Mutation trials on a minibinder for a DUF3168 protein

The target is a DUF3168 domain-containing protein from Burkholderiales.

Target sequence: MSMESDLSTLLKTVCPRTFPDVADIGTAPPFIAWQLLGGESLRALDNTALDKRNSYVQVSVYSLTRAESLAKIRAAEEAMCASHAFTCTPMGEPLATYEPDTKLYGAIQRFSIWAAR

Starting binder: GKSYMSPFILPLPDGSDATATFLIREDDDGDVVVTATVNADDDDDIDVDAAALSELSRRGRYYLSVAFGGDDDVDSASYDADNRRLTLRRRR

Modelled complex:
Amino acid sequence: MSMESDLSTLLKTVCPRTFPDVADIGTAPPFIAWQLLGGESLRALDNTALDKRNSYVQVSVYSLTRAESLAKIRAAEEAMCASHAFTCTPMGEPLATYEPDTKLYGAIQRFSIWAAR
Amino acid sequence: GKSYMSPFILPLPDGSDATATFLIREDDDGDVVVTATVNADDDDDIDVDAAALSELSRRGRYYLSVAFGGDDDVDSASYDADNRRLTLRRRR
């Protein structure tokens, strides 16, 4: 999957500890988890596949501080939106959260990505 | 055993978004336990309806399979409304 590989590589430039779906809690913060959430399933008027595919992606940054989690999710947004590998549009501003069991501050944001099939 | 986490944006019936945190771990008996806790501020009264619970269950089963392998079947599921916590368990 070229979109997934490009996304993983790009997010690792923001934070080297980047994982699909779930992160081992023993991982030293900061770390990023990203996941696919589906996407718009569009076809051409003649019912053939488009040359691009839409994916909804959630990116989550966890860190020891609220400031770092927000700074890194914003850096991820800038890198994704600047990438030439795909077309990325944020689906809202980051949501800040706190996980009390791990004492980690989270920043979570969703994106719409169009990339080659 | 190993423990994993993942966040999730959970759409609510009123059109707002909440966050949920999934914790996925293996307990001392070898069972895999997933908890999904819907996060709320002290002042919030969050309504986790049946559709939200179904979505949390589907996502938790997916995370269980990704983190520990195997299929996504669980042997029990329960919801603690006071703590807004869904618990899924797959027995060894």
């Amino acid at each position: 999957m070229s979109m997934e590989s490009d996304l993983s590589t790009l997010l690792k430039t923001v934070c080297p500890r980047t994982f699909p779906d779930v992160a081992d809690i023993g991982t030293a913060p900061p770390f990023i988890a990203w996941q696919l959430l589906g996407g718009e399933s569009l076809r051409a008027l003649d019912n053939t596949a488009l040359d691009k595919r839409n994916s909804y992606v959630q990116v989550s940054v966890y860190s020891l501080t609220r400031a770092e989690s927000l700074a890194k999710i914003r850096a991820a947004e800038e890198a994704m939106c600047a990438s030439h590998a795909f077309t990325c549009t944020p689906m809202g501003e980051p949501l800040a959260t706190y996980e009390p069991d791990t004492k980690l501050y989270g920043a979570i944001q969703r994106f719409s990505i169009w990339a080659a099939r | 055993g190993k423990s994993y986490m993942s966040p999730f944006i959970l759409p609510l019936p009123d059109g707002s978004d909440a966050t949920a945190t999934f914790l996925i771990r293996e307990d001392d008996d070898g069972d895999v336990v997933v908890t999904a806790t819907v996060n709320a501020d002290d002042d919030d009264d969050i309504d986790v309806d049946a559709a939200a619970l179904s979505e949390l269950s589907r996502r938790g089963r997916y995370y269980l399979s990704v983190a520990f392998g195997g299929d996504d079947d669980v042997d029990s599921a329960s919801y603690d409304a006071d703590n807004r916590r869904l618990t899924l368990r797959r027995r060894r």

All structures and binding effects here are predicted by computation, and none has been measured.

Trial 1 makes Leu23→Ile in the binder's second strand, where leucine rests against target Asp101. The mutation is predicted to stabilize the complex, and this design becomes the template, the best so far and the basis for further mutations. Isoleucine touches the same aspartate, so the contacts do not explain the gain, though its β-branched side chain may suit the strand better.

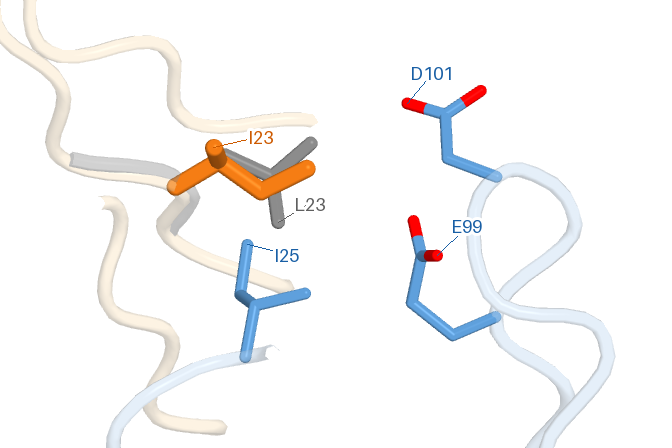
Leu23→Ile near target Ile25, Glu99 and Asp101, with the old side chain in gray, the new one in orange and target residues in blue. The close-ups each come from a single predicted structure, whose polar contacts are dashed; some don't hold up in repeat predictions, and the text doesn't count them.

Trial 2 is Tyr4→Phe + Tyr63→Phe. Binder Tyr4, in the first strand, lies along the target loop at Val22, Ala23 and Asp24. Tyr63, in the binder's helix, touches target Val22 and hydrogen-bonds to Gln35. Predicted binding is much weaker, and the template stays. No reliable bound structure emerges. Both rings lose their hydroxyl, and removing the one that bonds to Gln35 is a plausible cause.

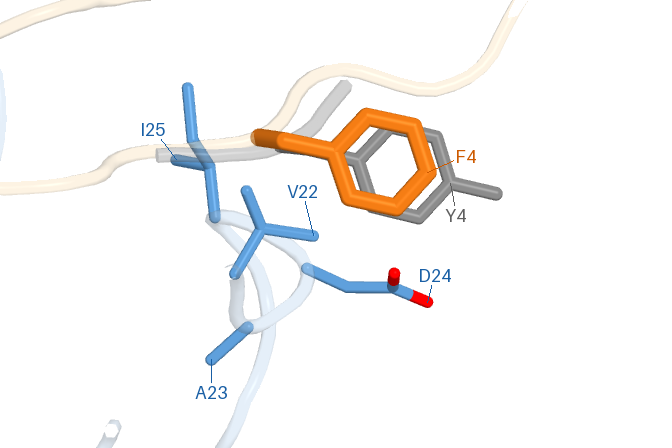
Tyr4→Phe beside target Val22, Ala23, Asp24 and Ile25.

Trial 3 shortens two side chains with Ile9→Val + Ile23→Val. Binder Ile9, in the first strand, sits against target Leu95, Ile108 and Arg110, with its backbone bonded to Gln58 and Arg110. Binder Ile23 touches target Asp101. The pair is predicted to destabilize the complex greatly and is dropped. The binder's placement becomes uncertain, but valine may be too short to fill the largely nonpolar site at position 9.

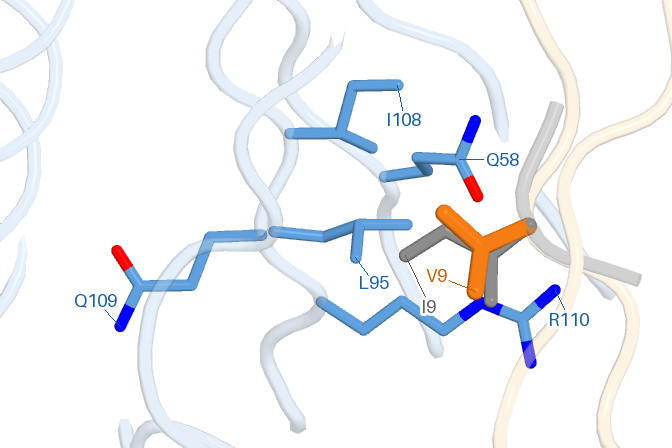
Ile9→Val with target Gln58, Leu95, Ile108 and Arg110.

Trial 4 combines Tyr4→Phe + Ser6→Leu. Binder Tyr4 covers the target loop, while binder Ser6 touches target Val22 and hydrogen-bonds to Gln35 and the Asp21 backbone. Predicted binding is far weaker, so neither mutation is kept. There is no trustworthy pose to inspect. Leucine cannot make serine's side-chain bonds and may crowd this spot, although a cost from Phe4 cannot be excluded.

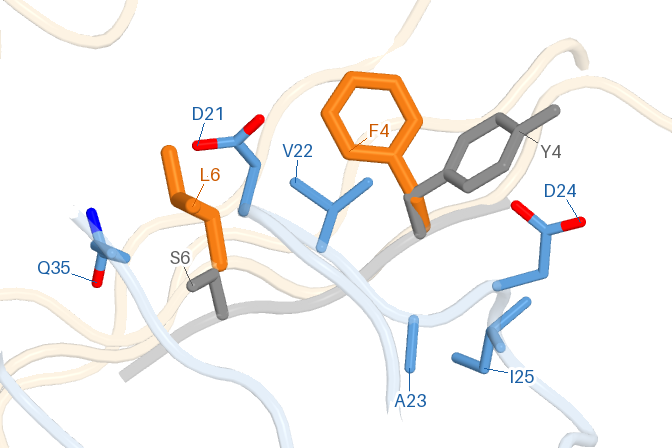
Tyr4→Phe + Ser6→Leu with target Asp21 through Ile25 and Gln35.

Trial 5 is Asn39→Leu + Ala67→Pro. Asn39, in a binder loop, hydrogen-bonds to target Thr97, and Ala67, in the binder's helix, grazes target Val22. A large destabilization is predicted, and the template stands. The modelled complex is too uncertain to show contacts. Leucine gives up a polar bond and proline tends to disrupt helices, so either could be responsible.

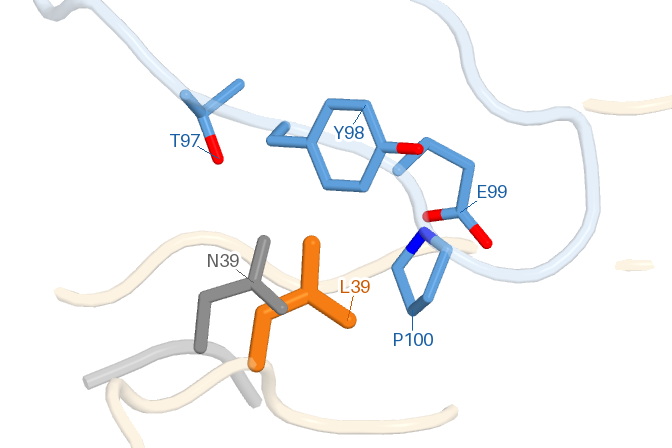
Asn39→Leu near target Thr97, Tyr98, Glu99 and Pro100.

Trial 6 makes Thr19→Val + Ser65→Arg. Thr19, in the binder's second strand, contacts target Leu95, Thr97 and Ile108 and hydrogen-bonds to Thr97. Ser65, in the binder's helix, has no lasting target contact. Predicted binding is much stronger, and this becomes the template. Val19 keeps the same neighbours without the hydrogen bond, while Arg65 finds no steady partner. A methyl probably suits this mostly hydrophobic patch better than a hydroxyl, but the two mutations are not tested apart.

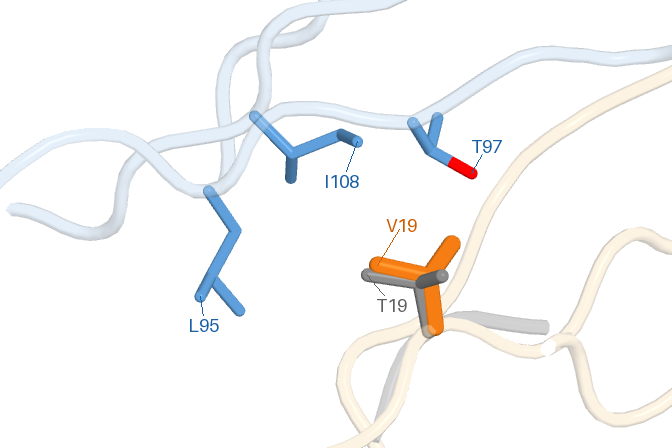
Thr19→Val against target Leu95, Thr97 and Ile108.

Trial 7 is Met5→His + Val66→Glu. Binder Met5 pairs its backbone with target Ala23 and lays its side chain against target Ile25 and Tyr62. Binder Val66 touches target Asp21. These mutations are predicted to destabilize the complex severely and are discarded. With no dependable pose, the reasons are conjecture: glutamate may repel Asp21, and histidine may be too polar for methionine's site.

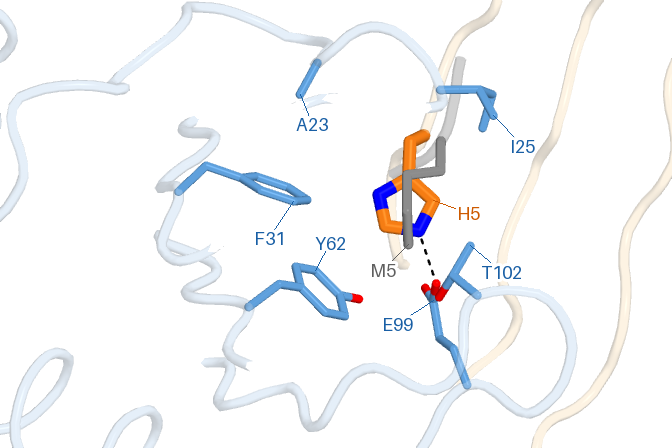
Met5→His among target Ala23, Ile25, Phe31 and Tyr62.

Trial 8 pairs Asp17→Met + Arg59→Leu. Asp17, in the binder's second strand, only brushes target Leu95, while Arg59 reaches from the binder's helix to hydrogen-bond with target Gln35. Predicted binding is weaker, and the template is unchanged. Neither new residue holds a target contact. Binder Met5 gains target Phe31, but Gln35 loses its bond to binder Ser6 and its packing with binder Tyr63. Loosening the network around Gln35 is a likely cost.

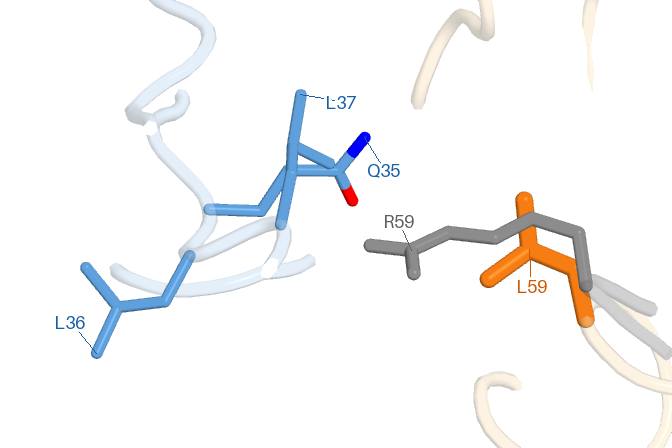
Arg59→Leu near target Gln35, Leu36 and Leu37.

Trial 9 is Met5→Phe + Tyr62→Phe. Binder Met5 touches target Ile25 and Tyr62, and the binder's own Tyr62, in the helix, lies against target Asp21 and hydrogen-bonds to it. Predicted binding is about the same, so the template stays. Phe5 keeps methionine's contacts and adds target Phe31, binder Ile9 gains packing with target Gln58, and Phe62 touches Asp21 without the bond. The changes may each be harmless, or they may offset one another.

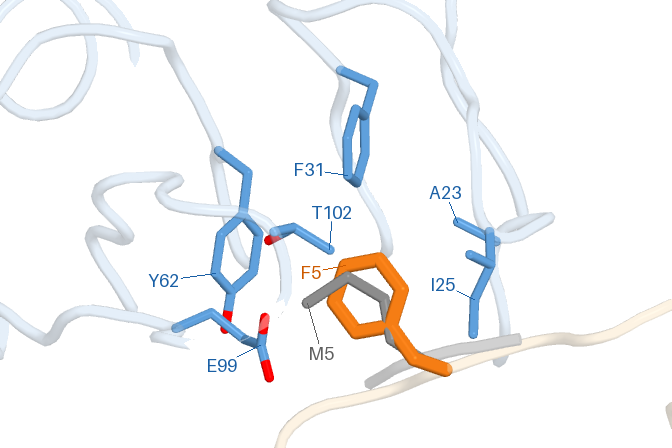
Met5→Phe among target Ala23, Ile25, Phe31 and Tyr62.

Trial 10 makes Ser6→Ala, at the binder serine that bridges target Gln35 and the Asp21 backbone. The mutation is predicted to destabilize the complex and is not kept. Alanine still touches target Val22, but both hydrogen bonds are gone. Because only the hydroxyl is removed, those bonds probably contribute to predicted binding.

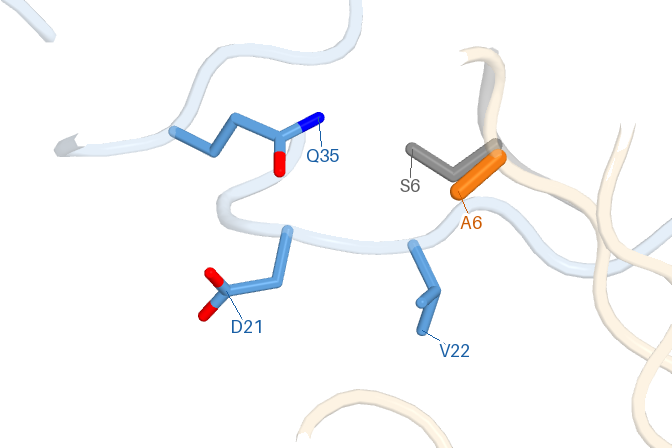
Ser6→Ala with target Asp21, Val22 and Gln35.

Trial 11 alters the helix with Tyr63→Ile + Val66→Ala. Binder Tyr63 meets target Val22 and Gln35, and binder Val66 meets target Asp21. Weaker binding is predicted, and the template holds. Ile63 keeps only Val22, while Ala66 still reaches Asp21. Among other shifts, binder Pro7 leaves target Ser60, and binder Asn39 moves its bond from target Thr97 to Glu99. The lost link to Gln35 is the simplest explanation, though it is not isolated.

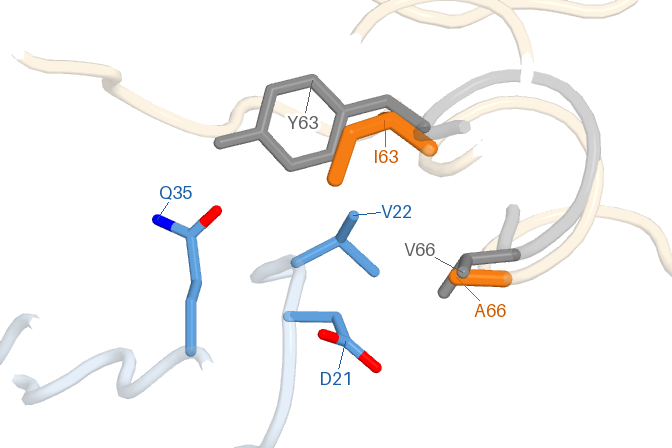
Tyr63→Ile + Val66→Ala with target Asp21, Val22 and Gln35.

Trial 12 is Val19→Ile + Ala67→Asn. Binder Val19 sits on target Leu95, Thr97 and Ile108, and binder Ala67 skims target Val22. The pair is predicted to destabilize the complex and is set aside. Ile19 loses Ile108, and Asn67 remains marginal. Binder Tyr63 and Val66 also lose their packing against target Gln35 and Asp21, respectively. Isoleucine may be too large for the patch, or asparagine may shift the helix.

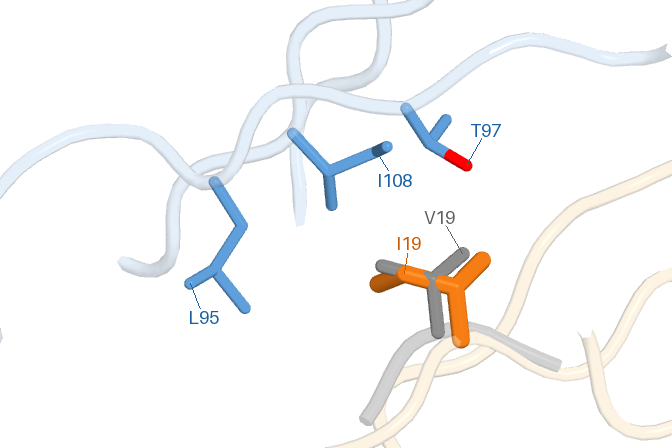
Val19→Ile against target Leu95, Thr97 and Ile108.

Trial 13 makes Met5→Val + Ile9→Leu. Binder Met5 reaches target Ile25 and Tyr62, and binder Ile9 meets target Leu95, Ile108 and Arg110. Predicted binding is much weaker, leaving the template in place. Val5 keeps Ile25 and its backbone bond but loses target Tyr62. Leu9 retains isoleucine's partners and adds a backbone bond to target Gln58. This suggests that position 5 needs more reach, although leucine's different shape could also matter.

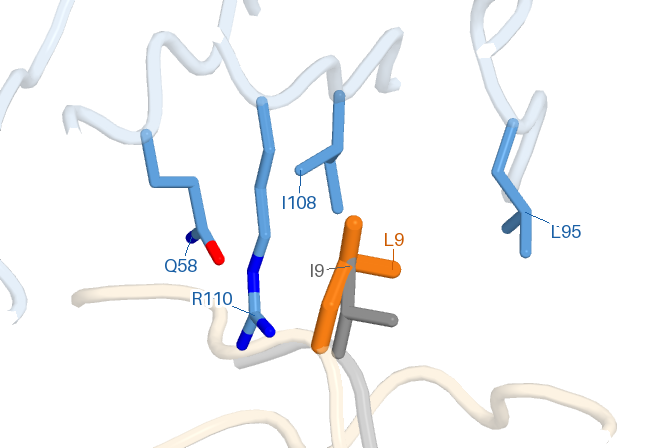
Ile9→Leu with target Gln58, Leu95, Ile108 and Arg110.

Trial 14 is Asp17→Glu + Arg59→Lys. Binder Asp17 lies at the fringe of target Leu95, and binder Arg59 bonds to target Gln35. The predicted stability of the complex is essentially unchanged, and the template is retained. Lys59 keeps the Gln35 bond. Glu17 forms a salt bridge with target Arg110, which loses its bond to the backbone of binder Ile9, so one interaction may simply replace another.

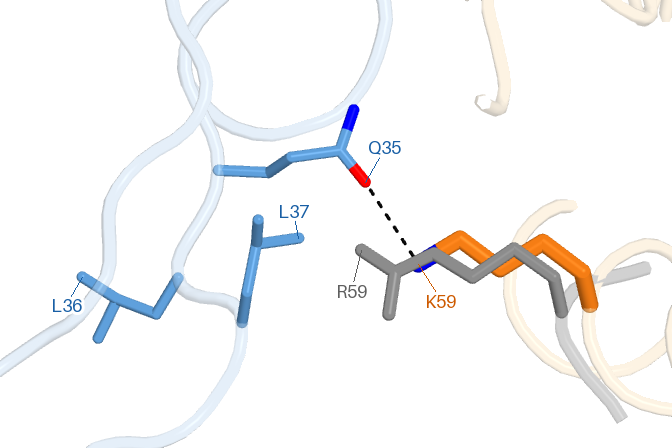
Arg59→Lys near target Gln35, Leu36 and Leu37.

Trial 15 combines Ser6→Ala + Tyr63→Ile, at two binder residues that each touch target Val22 and bond to Gln35. They are predicted to destabilize the complex strongly, and neither is carried forward. Ala6 keeps only Val22, which Ile63 scarcely reaches. The loss exceeds that of Ser6→Ala alone, so replacing Tyr63 has its own cost, probably by depriving Gln35 of another partner.

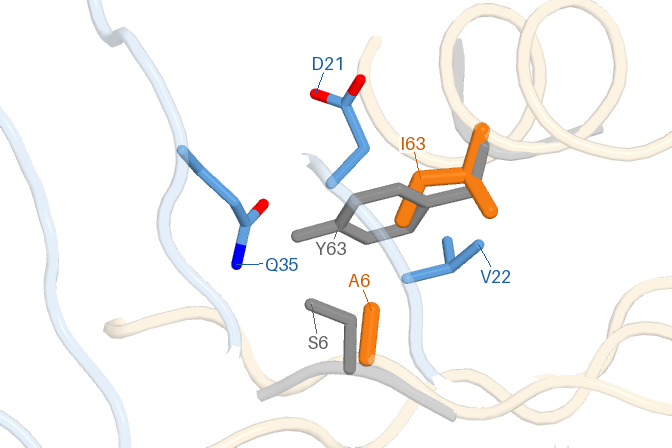
Ser6→Ala + Tyr63→Ile with target Asp21, Val22 and Gln35.

Trial 16 is Tyr4→Ile + Pro7→Asn. Binder Tyr4 spans target Val22 to Asp24. Binder Pro7 rests on target Ser60, Tyr62 and Ile108, with backbone bonds to Gln35 and Gln58. Predicted binding is stronger, giving a new template. Asn7 keeps those backbone bonds, adds another to target Tyr62, and bonds through its side chain to target Ser60, Tyr62 and Glu99. Ile4 loses Asp24, while binder Met5 gains packing with target Ala23, Phe31 and Thr102. Asparagine plausibly satisfies polar groups that proline cannot, though its effect is not separated from that of Ile4.

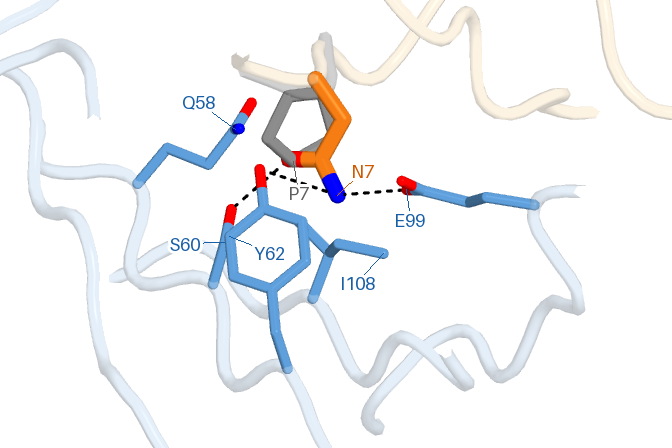
Pro7→Asn among target Gln58, Ser60, Tyr62, Glu99 and Ile108.

Trial 17 makes Ser3→Gln + Arg85→Tyr. Binder Ser3 touches target Ile25 and pairs with its backbone, and Arg85, in the binder's fifth strand, forms a salt bridge with target Asp101. Far weaker binding is predicted, and the template stays. Gln3 keeps serine's contacts, but Tyr85 has no steady partner. Among other rearrangements, binder Asn7 trades its bond to target Glu99 for one to Gln58, and binder Phe8 leaves target Leu37. Removing a positive charge beside this acidic stretch is a likely cause.

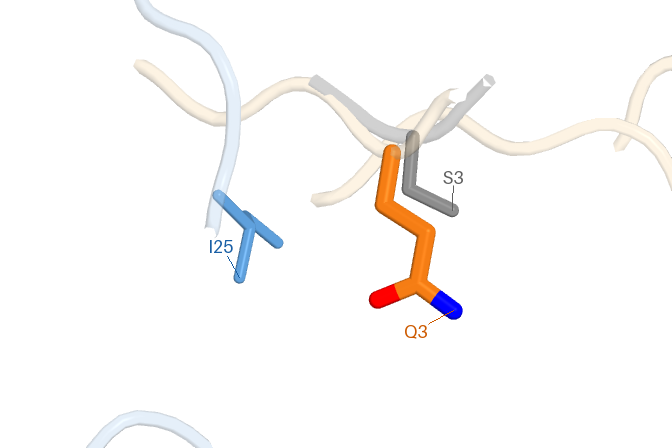
Ser3→Gln beside target Ile25.

Trial 18 is Ile4→Tyr + Phe8→Tyr. In the binder's first strand, Ile4 touches target Val22 and Ala23, and Phe8 leans on target Leu37. The pair is predicted to stabilize the complex and enters the template. Tyr4 regains target Asp24, while Tyr8 makes only glancing contact with target Gln35, Leu37, Gln58 and Arg110. Binder Thr21 gains a bond to target Glu99, but binder Ile9 and Asn39 lose target Leu95 and Thr97, respectively. Fuller coverage of the target loop may help, though these mixed changes do not settle the cause.

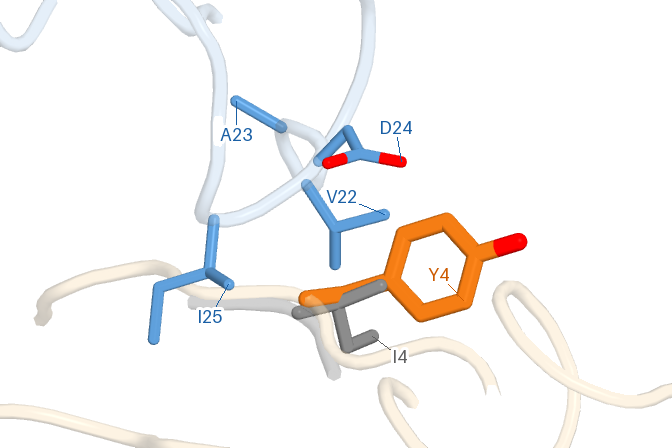
Ile4→Tyr beside target Val22, Ala23, Asp24 and Ile25.

The trial 18 design is the best overall, with a confidently modelled interface and much stronger predicted binding than the start. It carries Pro7→Asn + Phe8→Tyr + Thr19→Val + Leu23→Ile + Ser65→Arg.

Final binder: GKSYMSNYILPLPDGSDAVATFIIREDDDGDVVVTATVNADDDDDIDVDAAALSELSRRGRYYLRVAFGGDDDVDSASYDADNRRLTLRRRR

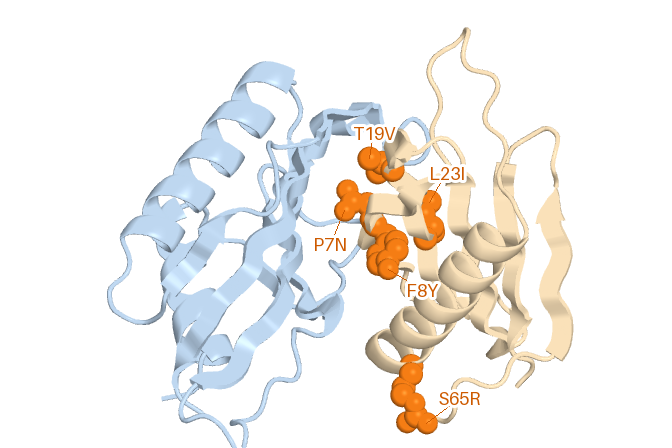
The final complex, with the target in pale blue, the binder in pale orange and side chains that differ from the start as orange spheres.

The predictions favor a binder whose first strand carries the interface, with backbone bonds from positions 3, 5, 7 and 9. Along that strand they favor tyrosine at 4, a long nonpolar side chain such as methionine or phenylalanine at 5, serine at 6, isoleucine at 9, and asparagine at 7 facing target Ser60, Tyr62 and Glu99. The second strand does best with valine at 19, on the target's Leu95 and Ile108 patch, and isoleucine at 23. Target Gln35 appears to want hydrogen bonds from binder Ser6, Tyr63 and an arginine or lysine at 59, while target Asp101 pairs with binder Arg85.

The predictions argue against stripping polar partners from target Gln35, shortening binder position 5, enlarging 19 or removing the charge at 85. They also disfavor proline in the helix and an acidic side chain beside target Asp21. Most of these preferences come from paired mutations, so the firmest are those for binder Ser6, Ile23 and Tyr63.